# Mutating a helical minibinder against a Dyadobacter restriction endonuclease

The site on this Dyadobacter restriction endonuclease mixes oily side chains with charged and polar ones. A binder must shield the former from water without stranding the latter, and here a 64-residue, three-helix minibinder faced that problem. All structures and outcomes below came from prediction, and none from experiment.

Target sequence: MADFDFSTLNSSDLEKLVGDLLNAKHRALGDHIEFKTFKDGKDKGIDLLYSTKDSEYEIVGQVKHYYRSGYKALATHLKKTEAEKVNRLRPKKYLFATSVDLSVANTEEIRDIFHPYLNSADILGKAQINAP

Starting binder: SYGRIVRRFLRDAEKARTPKDMLRAARRFLRDIRREARKNGDEDLEYTADRLLIMVLLQEGALQ

The two are predicted to dock like this:
């Protein structure tokens, strides 16, 4: 690593660097949380993040990118598809992030879709993700 | 440059004593990589940095 050339950093290198360091550091510090992801498409995909402890789902996080579809399409998909998945998992805590701008009303609707697993404080919208 | 940003991240990661320290370092790093990729027009790297940043932010929330 002493003379590693980073002038050509690519997406695969970035994922490996971040993932390997985070997982190694968590394990060295005795954490039970594991950083896992699923690959998905840019505009229509859902990235899933799992955290488990003692063979139970402690935390389930979900990322949904809708760059062009907007909130209404997101809400419809969450109601029809993702709410049932979360209900079957019965996580202790659910976290949700999206690249879509969320109003207060949007945030309340998403919270209600995933009741009782999702708190409003655990919803990240575009503003929170893009914050400095 | 990417090199300067990565070297700073590696130093911060070496100094990190808690999971929160490490996640904070990763958050700063990924924001800097996203900004540099955007400036260079590297859409794939920008998207990947954004995805990883979101995952770090969620994990920070889990430790609250």
């Amino acid at each position: 690593m002493a003379d590693f050339d980073f002038s050509t950093l690519n997406s695969s290198d970035l994922e490996k660097l971040v993932g390997d360091l985070l997982n190694a550091k968590h394990r060295a510090l005795g954490d039970h949380i594991e950083f896992k992801t699923f690959k998905d498409g840019k505009d229509k995909g859902i990235d899933l993040l799992y955290s488990t402890k003692d063979s139970e789902y402690e935390i389930v996080g979900q990322v949904k990118h809708y760059y062009r579809s907007g909130y209404k399409a997101l809400a419809t998909h969450l109601k029809k598809t993702e709410a049932e998945k979360v209900n079957r998992l019965r996580p202790k805590k659910y976290l949700f992030a999206t690249s879509v701008d969320l109003s207060v009303a949007n945030t309340e609707e998403i919270r209600d879709i995933f009741h009782p697993y999702l708190n409003s404080a655990d919803i990240l919208g575009k503003a929170q993700i893009n914050a400095p | 440059s990417y090199g300067r940003i990565v070297r700073r991240f590696l130093r911060d990661a070496e100094k990190a004593r808690t999971p929160k320290d490490m996640l904070r370092a990763a958050r700063r790093f990924l924001r800097d990589i996203r900004r540099e990729a955007r400036k260079n027009g590297d859409e794939d790297l920008e998207y990947t940095a954004d995805r990883l940043l979101i995952m770090v932010l969620l994990q920070e929330g889990a430790l609250q």

Each trial mutated the template, meaning the best binder so far, and was compared with it. The first template had no reliably predicted binding position.

## Trial 1: G3→Y, I33→V and A49→N

One residue changed in each helix, none with known contacts. Computed binding stayed about level, and the template was kept. The binder's placement remained uncertain.

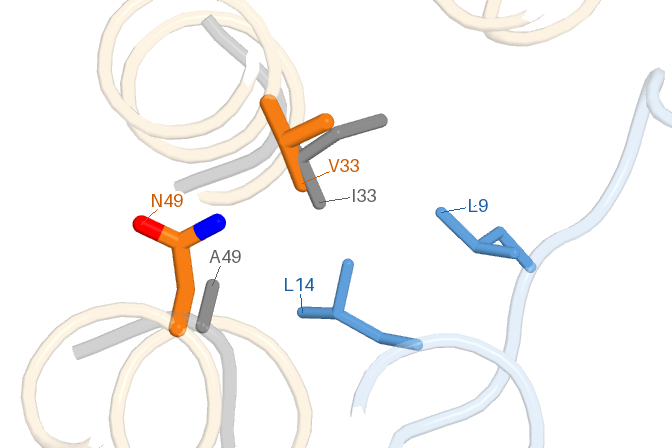
I33→V and A49→N near target L9 and L14, with old side chains gray, new ones orange and target residues blue. The close-ups each come from a single predicted structure, whose polar contacts are dashed; a bond that most other predictions lack is treated as absent in the text.

## Trial 2: A16→Y

Binder A16, in a loop, had no established partner. The mutation was expected to make little difference and was dropped. The tyrosine only grazed target K25, probably burying little surface.

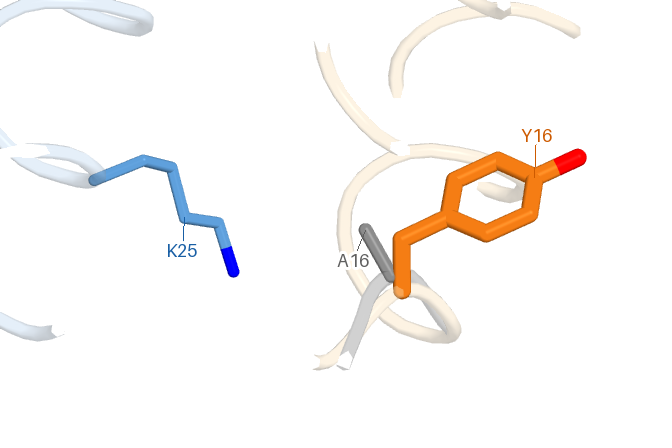
A16→Y beside target K25.

## Trial 3: L30→F and R31→K

These neighbors in helix 2 also lacked known contacts. Together the mutations were expected to hurt, and were discarded. With neither version reliably placed, the cause was unclear.

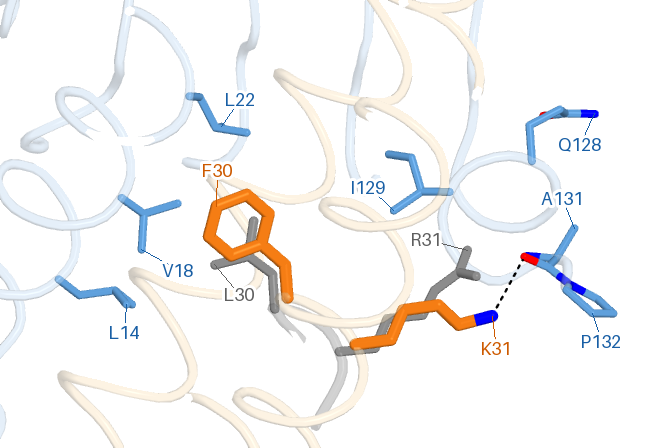
L30→F and R31→K with target L14, V18, I129 and A131.

## Trial 4: M22→K

A charge replaced a helix 2 methionine whose partners were unknown. Computed binding hardly moved and the placement stayed unresolved, so the methionine remained.

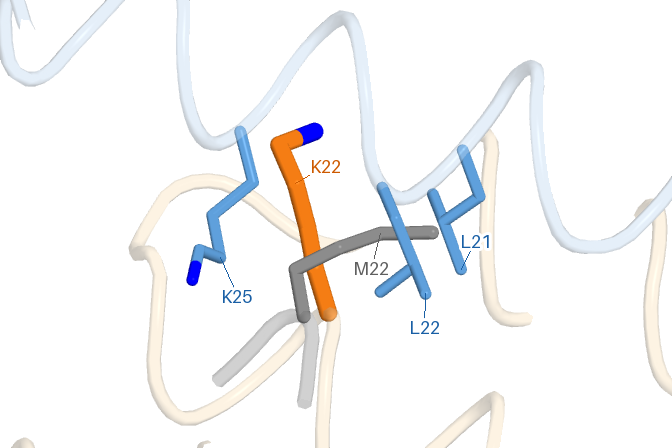
M22→K near target L21, L22 and K25.

## Trial 5: G61→R

Binder G61, near the end of helix 3, had no side chain and no assigned contacts. Computed binding went up, and this variant became the template. The arginine formed a salt bridge with target D122 and lay against target A121, hydrogen-bonding to its backbone. These directional contacts probably helped locate the helix, and arginine also favors a helix more than glycine does.

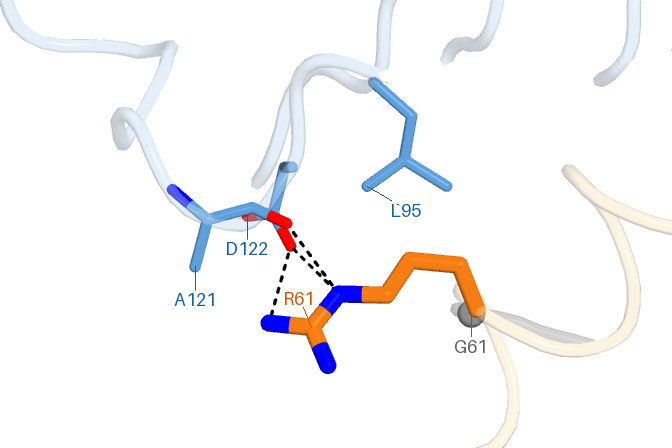
G61→R with target L95, A121 and D122.

## Trial 6: L45→Y

In helix 3, binder L45 rested against target N10 and L14 and made a backbone hydrogen bond to target S11. Tyrosine was expected to hurt and was not kept. The binder lost its defined position, perhaps because the ring could not reproduce leucine's fit.

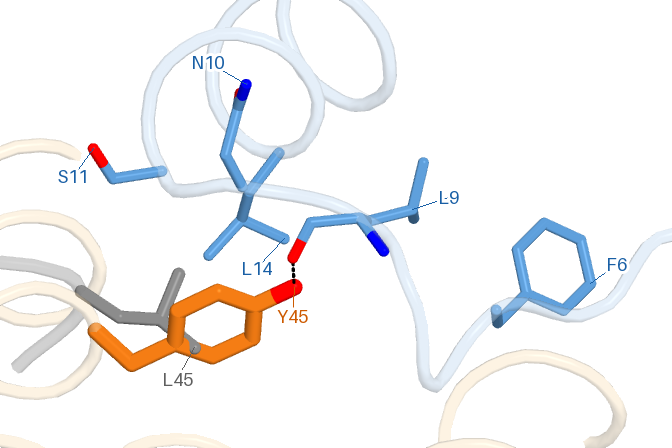
L45→Y with target N10, S11 and L14.

## Trial 7: L10→R

Binder L10, in helix 1, brushed target F6, L17 and L21. Computed binding went down, so leucine stayed. The placement became uncertain, plausibly because a longer, more polar side chain suited these oily neighbors poorly.

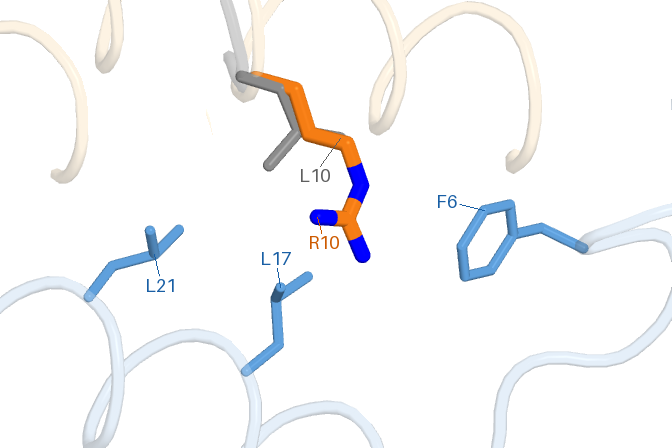
L10→R facing target F6, L17 and L21.

## Trial 8: L53→E, L57→E and L58→E

All three leucines lay in helix 3. Binder L53 grazed target I129, L57 leaned on it, and L58 met target L49, G61 and L95. Computed binding fell sharply, and the variant was rejected. No dependable arrangement survived. Burying carboxylates against nonpolar surface was the likely cost, though no one mutation could be blamed.

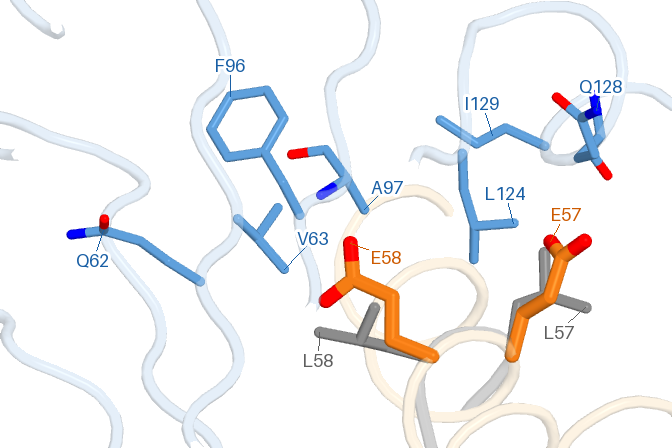
L57→E and L58→E, overlaid on the template's pose, with target V63, F96, L124 and I129.

## Trial 9: L30→T and Q59→M

Binder L30 covered target L14 and V18. Binder Q59, in helix 3, hydrogen-bonded to target H26 and touched target I33, F35 and L49. The pair was expected to hurt and was set aside. The complex became ill-defined. Threonine offers less oily surface and methionine cannot replace the amide's hydrogen bonding, so either could have mattered.

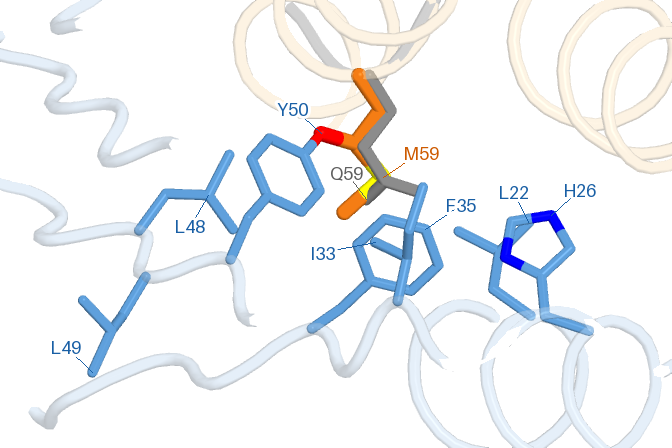
Q59→M with target H26, I33, F35 and L49.

## Trial 10: R17→L and L52→A

The binder's loop residue R17 skimmed target L29, while L52 in helix 3 sat against target L14, E15 and V18. Down went computed binding, leaving the template unchanged. The variant could not be placed reliably. Alanine may have left a gap, but its effect was not isolated.

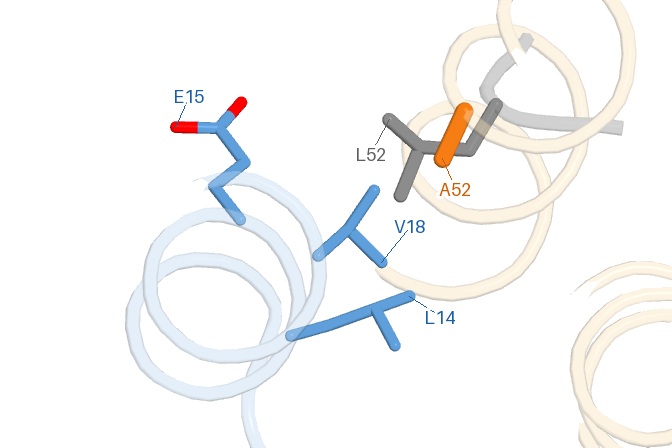
L52→A with target L14, E15 and V18.

## Trial 11: R51→E and I54→M

In helix 3, binder R51 formed salt bridges with target E15 and D47 and touched target H65. Binder I54 contacted target V63, H65 and I129. Computed binding rose greatly, and both mutations entered the template.

M54 kept the isoleucine's partners and also reached target A97, T98 and S99. E51 lay against target I46 and H65, but gave up the salt bridges and brought a like charge near target E15. Elsewhere, binder A16 and Y47 gained backbone hydrogen bonds to target K25 and H65, respectively, and binder M55 met target I46. Better packing may have outweighed the poorer charge pairing, although neither mutation was tested alone.

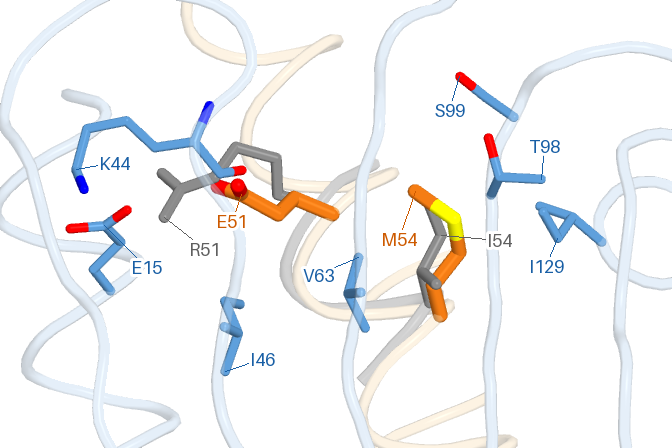
R51→E and I54→M with target E15, I46, V63, T98, S99 and I129.

## Trial 12: A13→M and A26→F

Binder A13, in helix 1, touched target L21 and made a backbone hydrogen bond to target K25. Binder A26, in helix 2, just reached target L22. Enlarging both was expected to hurt, and the pair was dropped.

F26 spread across target V18, L21 and L22, while M13 only rested on target K25. Binder M22 gained target H26 and L29, but binder F9 and F29 lost target L17 and V18, respectively. The backbone bonds from binder positions 13 and 16 to target K25 also disappeared. The combined bulk may have displaced existing contacts.

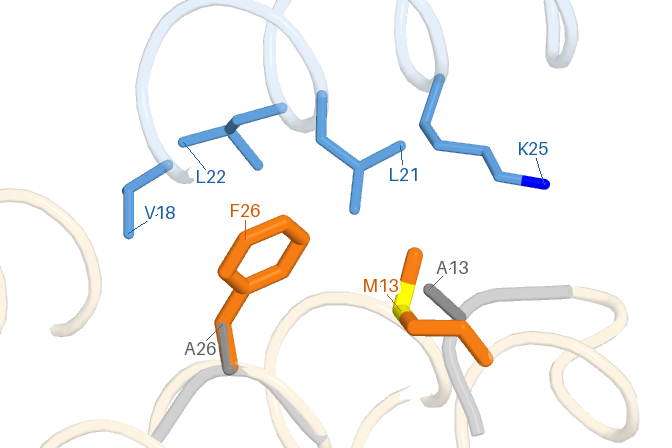
A13→M and A26→F with target V18, L21, L22 and K25.

## Trial 13: L45→T, Y47→S and L58→H

Along helix 3, binder L45 touched target N10 and L14, and Y47 lay against target H65 and Y67. Binder L58 nestled among target G61, Q62, L95, F96, A97 and L124. The trio was expected to hurt badly and was discarded. The binder no longer settled anywhere convincingly, probably because several packing residues became more polar at once.

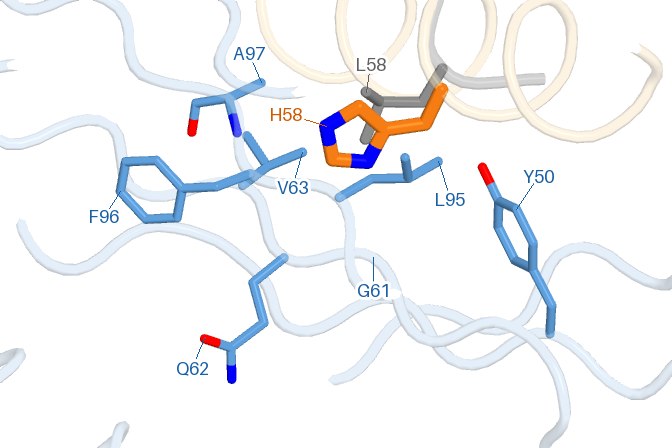
L58→H with target G61, Q62, L95, F96 and A97.

## Trial 14: L10→Y

In this template, binder L10 lightly touched target L17 and L21. Tyrosine lowered computed binding and was not retained. It pressed more fully against both leucines, but binder A16 lost its backbone bond to target K25. Like arginine, tyrosine may have been too large or polar here.

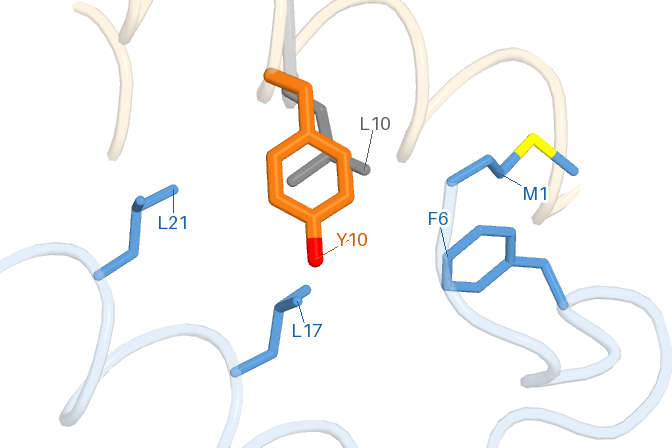
L10→Y with target F6, L17 and L21.

## Trial 15: L10→Y and D44→E

Binder L10 again started out grazing target L17 and L21, while D44 in helix 3 made a backbone hydrogen bond to target S11. Computed binding dropped steeply, and the template stood.

Y10 contacted both leucines and E44 preserved the bond. Binder V6 replaced F9 against target L17, binder M55 and Q59 gained contacts, and binder L63 lost target I33. Comparison with trial 14 suggested that D44→E added to the penalty, but the contacts did not explain why.

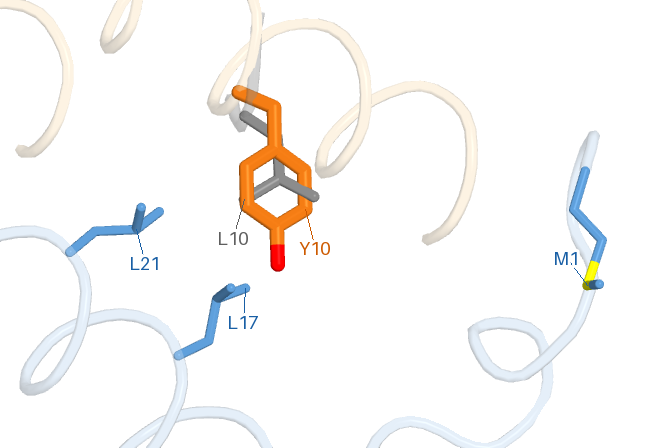
L10→Y with target M1, L17 and L21.

## Trial 16: Y2→R, A13→M and P19→S

Binder Y2, in helix 1, rested on target L9, and P19, in helix 2, on target L29. Binder A13 touched target L21 and made its backbone bond to target K25. The combination was expected to help and became the template.

R2 lay against target S7 and hydrogen-bonded to the backbone of target L9, while S19 hydrogen-bonded to target D31. M13 covered target L21 and K25 and kept the backbone bond. Binder M22 gained target H26, although F29 lost target L17, and D44 and T48 lost their bonds to target S11. The new polar contacts may have contributed. A13→M had now appeared in both a loss and a gain, leaving its own effect unresolved.

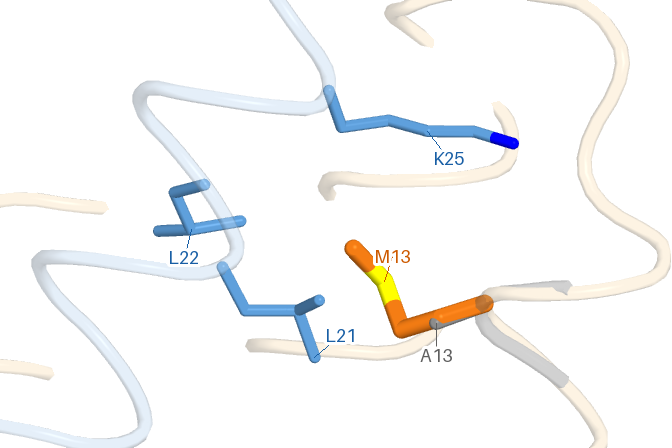
A13→M with target L21, L22 and K25.

## The resulting binder

The best design came from trial 16 and carried Y2→R, A13→M, P19→S, R51→E, I54→M and G61→R. Its interface was confidently modelled, and its computed binding was far above that of the start.

Final binder: SRGRIVRRFLRDMEKARTSKDMLRAARRFLRDIRREARKNGDEDLEYTADELLMMVLLQERALQ

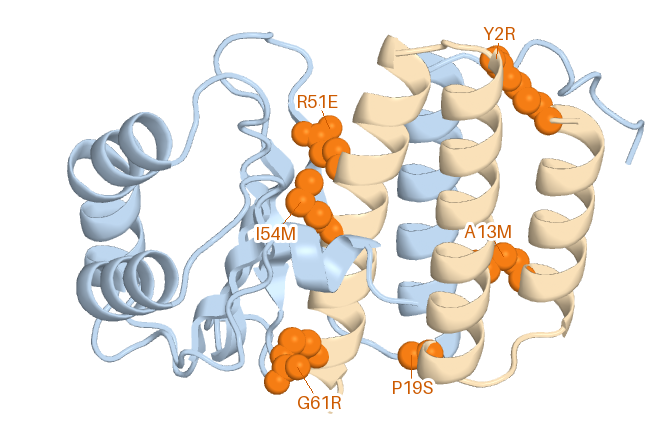
The final complex, with the target pale blue, the binder pale orange and mutated side chains as orange spheres.

## What this target wants from a binder

The predictions favored a largely nonpolar face on helix 3. Binder L45 and L52 covered target L14, L53 and L57 met target I129, and M54 and L58 lay on the strands bearing target V63 and A97. Binder F29 and L30 added cover from helix 2.

Around that core, the predictions favored polar partners. The clearest was arginine at binder position 61, paired with target D122. Hydrogen bonds from binder R2, S19 and Q59 had support only from combined mutations, as did E51 despite its nearness to target E15.

The predictions argued against making the helix 3 leucines charged or polar, against arginine or tyrosine at binder position 10, and probably against glutamate at 44. Added bulk that gained local contacts but cost others elsewhere was not expected to help.